Biochemist: The target is the thioredoxin domain of rice chloroplastic thioredoxin M3: AYSPRGAKTITACSWNEYVICSDIPVLIEFWASWCGPCRMVHRIVDEIAQEYAGRIKCYKLDTDDYPQVATSYSIERIPTVLLFKDGEKTHSITGTLPKAVYVRAIEKSIS

The starting minibinder is: SEALNREMASYSPEEHEAMLAFLERAAASLPPGSRKKRKAERAAELLRAFMRDPETPVRELIELMRKVFED

A model of the two together, with the target as the first chain:
């Protein structure tokens, strides 16, 4: 499937492989097409993916297409960004927030 | 810092409004009198100040957003 600039779309089938078993930290944006504010966070995530290429992996997950994954992580509001390190969720950031908020959480994960 | 202010200034008016709407909705949903509610309200106040005058320093705004909305 076509991926936007920087971040790849992920499916439920690949979650364990790409997120849980990743050897570097992973950022995942949970979004849906009806979510107007998600467009802003899409752009922020794409910028982060470009800036941190090779140091973190960035994915977007459509919650309408893969509701089981969203439910398993208790995603009640979108957009929500999750960070994983060594298969464990380390940060959850919910809302329409400036890039600096997400970047600070990322820097804590890779330091 | 100047870098944080440059980032905040780089968002469109529609994006600033989206951030403000999120902060106001979040504040409204938090328990009356709670520390988180006061922080969300202060963040909204600071964002409104920045939207009126982009020279308004944004470091406190960014820190409040982190404290309230990062689990």
């Amino acid at each position: 499937a076509y991926s936007p600039r920087g971040a790849k779309t992920i499916t439920a089938c690949s979650w364990n492989e790409y997120v849980i078993c990743s050897d570097i930290p992973v950022l995942i944006e949970f979004w849906a097409s009806w979510c107007g504010p998600c467009r802003m966070v899409h752009r922020i995530v794409d910028e982060i993916a470009q800036e941190y290429a090779g140091r973190i992996k960035c994915y977007k997950l459509d919650t309408d297409d893969y509701p089981q994954v969203a439910t398993s992580y208790s995603i009640e509001r979108i957009p929500t960004v999750l960070l994983f390190k060594d298969g464990e969720k380390t940060h959850s950031i919910t809302g329409t927030l400036p890039k600096a908020v997400y970047v600070r959480a990322i820097e804590k994960s890779i330091s | 810092s100047e870098a944080l202010n440059r980032e905040m200034a780089s968002y469109s008016p529609e994006e600033h409004e989206a951030m403000l709407a999120f902060l106001e909705r979040a504040a409204a949903s938090l328990p009356p009198g709670s520390r988180k509610k006061r922080k969300a309200e202060r963040a909204a106040e600071l964002l409104r100040a920045f939207m009126r005058d982009p020279e308004t320093p944004v470091r406190e705004l960014i820190e409040l957003m982190r404290k309230v909305f990062e689990d």

Structural biologist: The structures and effects described all come from a prediction model, and real binding may differ.

Biochemist: Binder E70, in helix 4, hydrogen-bonds to target H91 and rests against I93. What does E70W do to affinity?

Structural biologist: It lowers predicted affinity sharply. The binder no longer settles into a reliable position, so its contacts can't be read. Tryptophan may be too bulky beside this target strand.

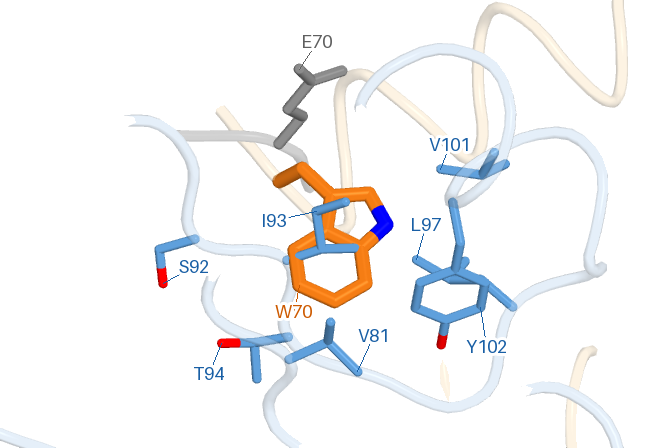
E70W overlaid on the earlier pose near target I93 and V101, with the old side chain gray, the new one orange and target residues blue. The close-ups each come from a single predicted structure, whose polar contacts are dashed; the text goes by what most predictions agree on, which may be fewer bonds.

Biochemist: Binder E7, in helix 1, hydrogen-bonds to the backbone of target K99 and A100. How would you describe the impact of E7T?

Structural biologist: Strongly negative, the model predicts, with no dependable docking. Threonine is probably too short to reach the start of that target helix, where backbone amides suit a negative charge.

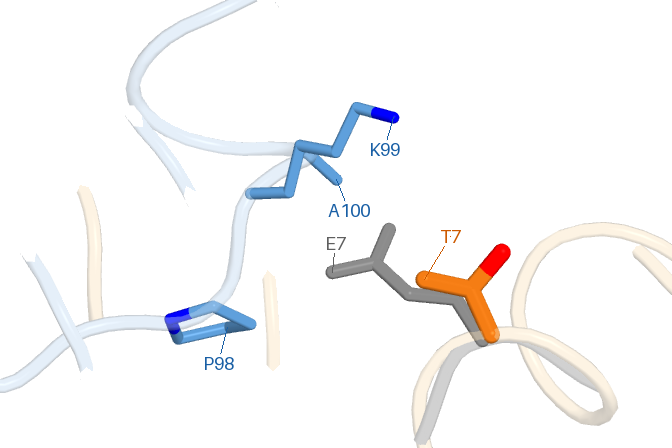
E7T overlaid on the earlier pose beside target P98, K99 and A100.

Biochemist: Binder F22, in helix 2, lies across target T94 through L97. Does F22K improve binding, or is it a liability?

Structural biologist: It's a serious predicted liability. Of that stretch, lysine touches only G95, and binder M19 loses target T96. The new charge also sits near target R77, so repulsion probably compounds the lost packing.

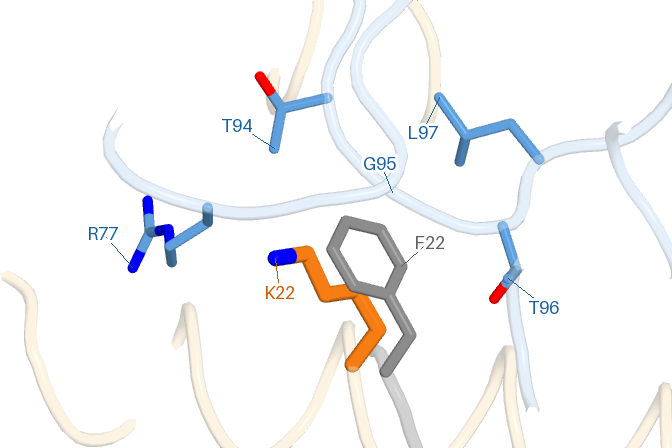
F22K with target R77 and T94 through L97.

Biochemist: Binder A18 grazes target T96, while binder D71 pairs backbone to backbone with target S92. What does A18L+D71P do to affinity?

Structural biologist: Predicted affinity falls steeply, and no trustworthy arrangement emerges. Proline lacks the amide hydrogen used in strand pairing, and leucine might crowd the target loop, but the blame can't be apportioned.

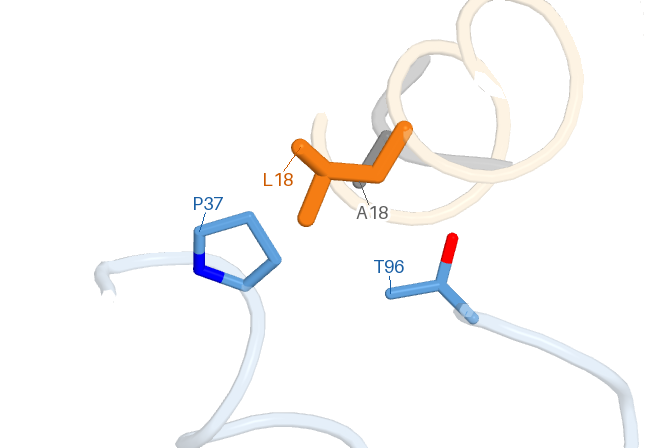
A18L, one of the paired mutations, near target P37 and T96.

Biochemist: Binder R66, in helix 4, leans against target R104. What is the impact of R66V?

Structural biologist: Positive, by the prediction. Valine meets target V101, and binder I62 gains contact with target A100. Removing a positive charge beside R104 probably relieves repulsion. This mutant becomes the working design.

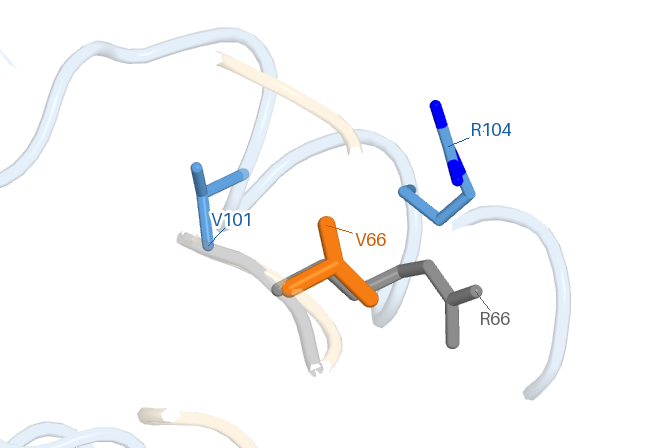
R66V beside target V101 and R104.

Biochemist: Binder I62, in the same helix, now touches target P98 and A100. Is I62M an improvement or a liability?

Structural biologist: A liability for modelled binding. Methionine keeps P98 but loses A100, although binder V66 picks up target R104. The stiffer, branched isoleucine may fit better, and it stays.

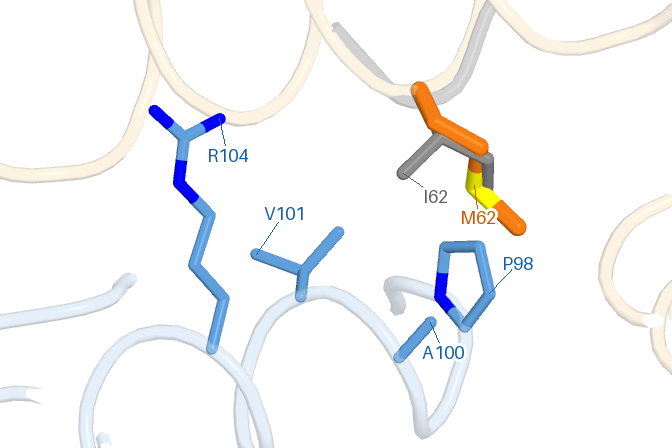
I62M among target P98, A100, V101 and R104.

Biochemist: Nearby, binder M65 covers target L97, P98 and V101. What does M65F do to affinity?

Structural biologist: Lowers it, in the model, so methionine stays. The ring touches the same residues, and binder A18 even gains a backbone hydrogen bond to target T96. The contacts don't explain the drop, though a flexible chain may suit this patch better.

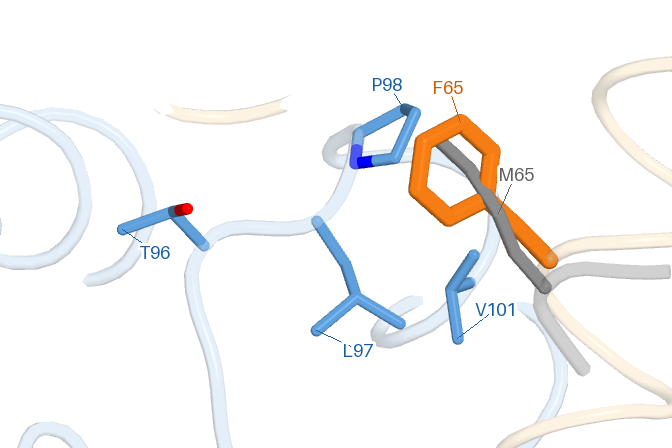
M65F against target L97, P98 and V101.

Biochemist: Back to binder F22, lying over target T94 through L97. How would you describe the impact of F22T?

Structural biologist: It's predicted to be positive. Threonine retains target G95 and L97 and hydrogen-bonds to the T96 backbone. Binder M19 trades target M40 for L97, and binder R25 comes up against target R77. A small, uncharged hydroxyl side chain seems to suit the loop's exposed backbone. F22T joins the working design.

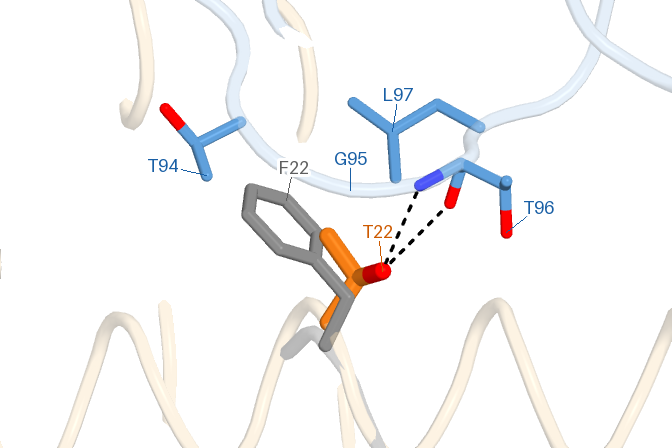
F22T beside target T94 through L97, with the earlier binder overlaid on the new pose.

Biochemist: Binder E15, in helix 2, touches target M40 and forms a salt bridge with target R43. Does E15S help or hurt?

Structural biologist: Neither; it's computed to be neutral. Serine keeps M40 but loses the bridge. Binder A18 and M19 gain contacts while E7 and I62 lose some, so the changes may offset each other. E15 stays.

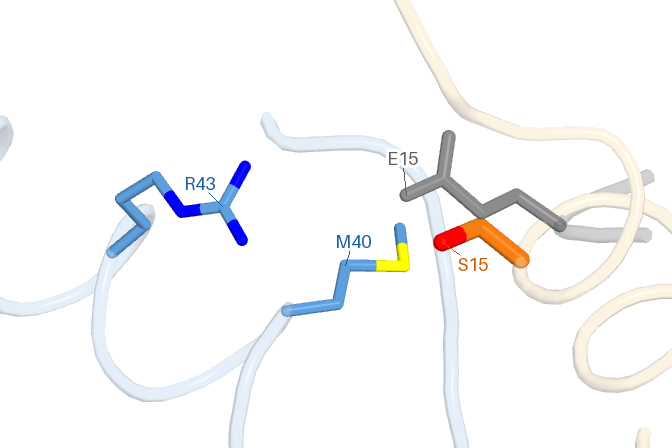
E15S next to target M40 and R43.

Biochemist: Binder R25 sits against target R77, two positive charges together. What does R25M do to affinity?

Structural biologist: Nothing meaningful; predicted affinity holds steady. Methionine still touches R77 without the like charge, so perhaps water already screens that repulsion. The working design keeps R25.

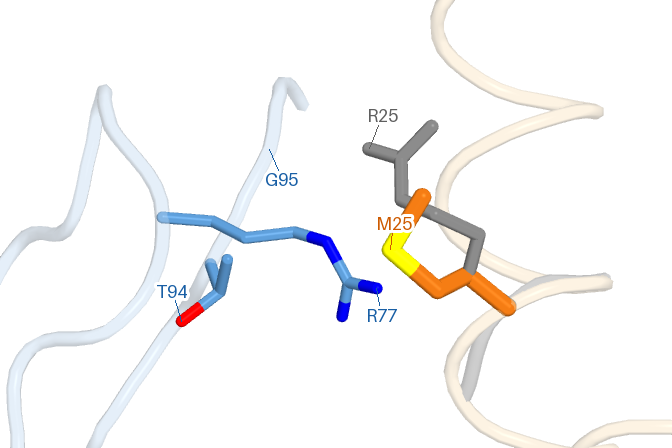
R25M near target R77, T94 and G95.

Biochemist: Binder R59, in helix 4, only brushes target R104. What is the impact of R59M?

Structural biologist: Negligible, as modelled. Methionine is just as marginal a contact, suggesting the position is too peripheral to matter much. It isn't carried forward.

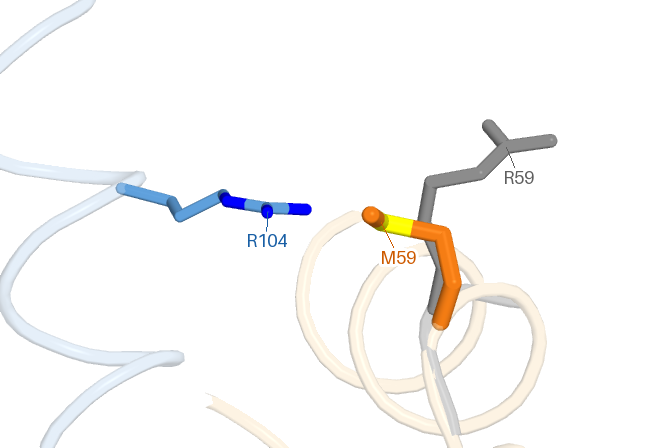
R59M with target R104.

Biochemist: Binder V66 currently contacts target V101 and R104. Does V66A improve binding, or is it a liability?

Structural biologist: Neither, the model says. Alanine loses V101 and keeps R104, which suggests that R66V helps mainly by removing arginine, with valine's packing secondary. Valine remains.

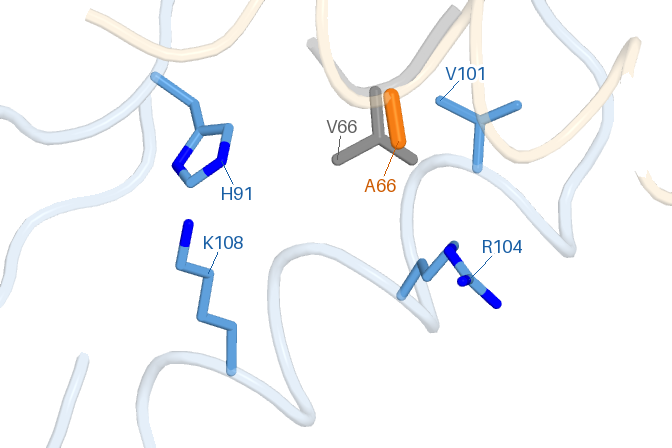
V66A near target V101, R104 and K108.

Biochemist: In the working design, binder E70 touches target H91 and forms a salt bridge with K108. Binder D71 forms one with target K89 and pairs with the T90 backbone. What does E70V+D71A do to affinity?

Structural biologist: Raises it, in the prediction. V70 rests on target A105, A71 just skims target K108, and both bridges disappear. Elsewhere, binder A18 gains a backbone hydrogen bond to target T96 and binder M19 regains target M40, while binder E7 and I62 shed some contacts. A small, nonpolar tail may settle more easily against the target helix, though neither mutation can be credited alone. Both enter the working design.

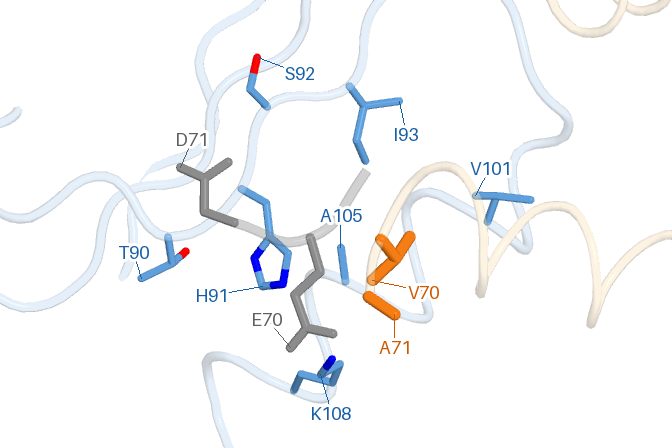
E70V+D71A with target T90, H91, A105 and K108.

Biochemist: Binder M8, in helix 1, rests on target P98. How would you describe the impact of M8F?

Structural biologist: It's expected to be negligible. Phenylalanine meets the same proline, and binder I62 regains target A100. Either hydrophobic side chain apparently serves, and M8 stays.

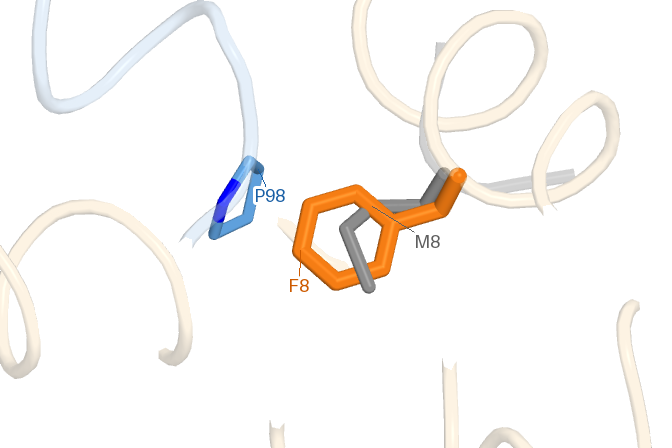
M8F against target P98.

Biochemist: Binder A18, in helix 2, hydrogen-bonds through its backbone to target T96. Is A18E a help or a liability?

Structural biologist: Neither, for predicted binding. Glutamate keeps that bond, which needs no particular side chain, and reaches target P37 without evident benefit. There seems to be room for more than alanine, but A18 is retained.

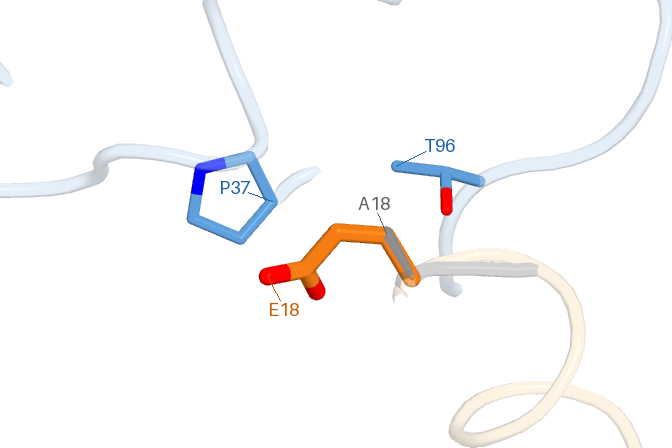
A18E beside target P37 and T96.

Biochemist: Binder F69, in helix 4, presses on target L97. What does F69M do to affinity?

Structural biologist: Computed affinity holds about steady. Methionine still covers L97, the binder's tail gains contacts with target H91 through I93, and binder T22 loses its packing against target T96. An aromatic ring appears optional here, but the working design is unchanged.

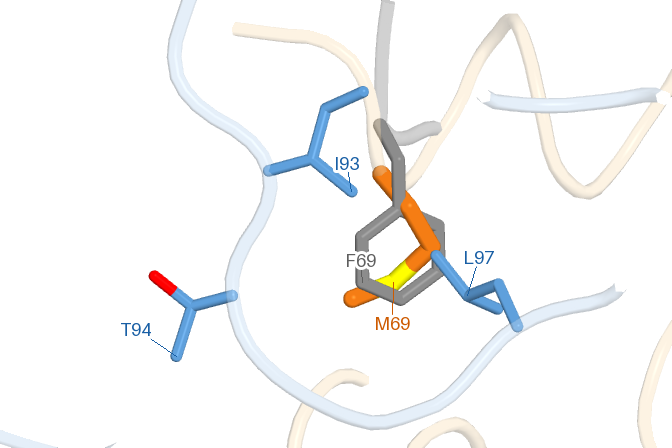
F69M near target I93, T94 and L97.

Biochemist: Which design comes out best overall?

Structural biologist: The one carrying F22T+R66V+E70V+D71A, predicted to bind far better than the start, with a confidently modelled interface: SEALNREMASYSPEEHEAMLATLERAAASLPPGSRKKRKAERAAELLRAFMRDPETPVRELIELMVKVFVA

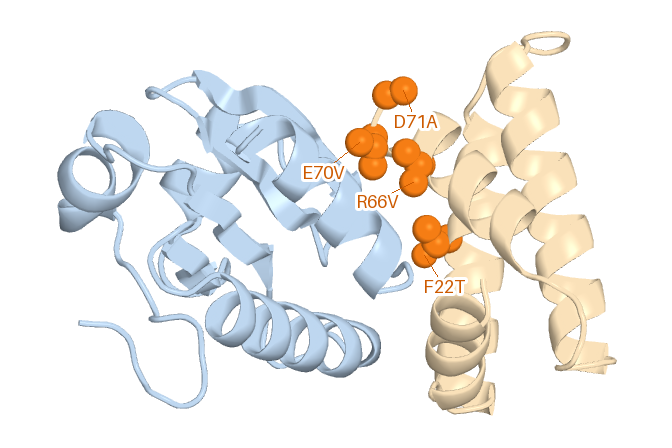
The whole final complex, target pale blue and binder pale orange, with the side chains of F22T+R66V+E70V+D71A as orange spheres.

Biochemist: So what does this target want from a binder?

Structural biologist: The predictions favor hydrophobic cover over target M40, L97, P98 and V101, supplied by binder M8, Y11, M19, I62, M65 and F69. Binder positions 8 and 69 accept methionine or phenylalanine, whereas 62 prefers isoleucine to methionine and 65 prefers methionine to phenylalanine.

Around that patch, they favor hydrogen bonds to the target's backbone: glutamate at binder position 7 for target K99 and A100, and threonine at 22 for target T96. The salt bridge from binder E15 looks dispensable. Small nonpolar residues suit binder position 66 and, as a pair, 70 and 71.

They disfavor positive charge at binder positions 22 and 66, facing target R77 and R104, though it is tolerated at 25 and 59. They also argue against threonine at 7, tryptophan at 70, and leucine at 18 combined with proline at 71.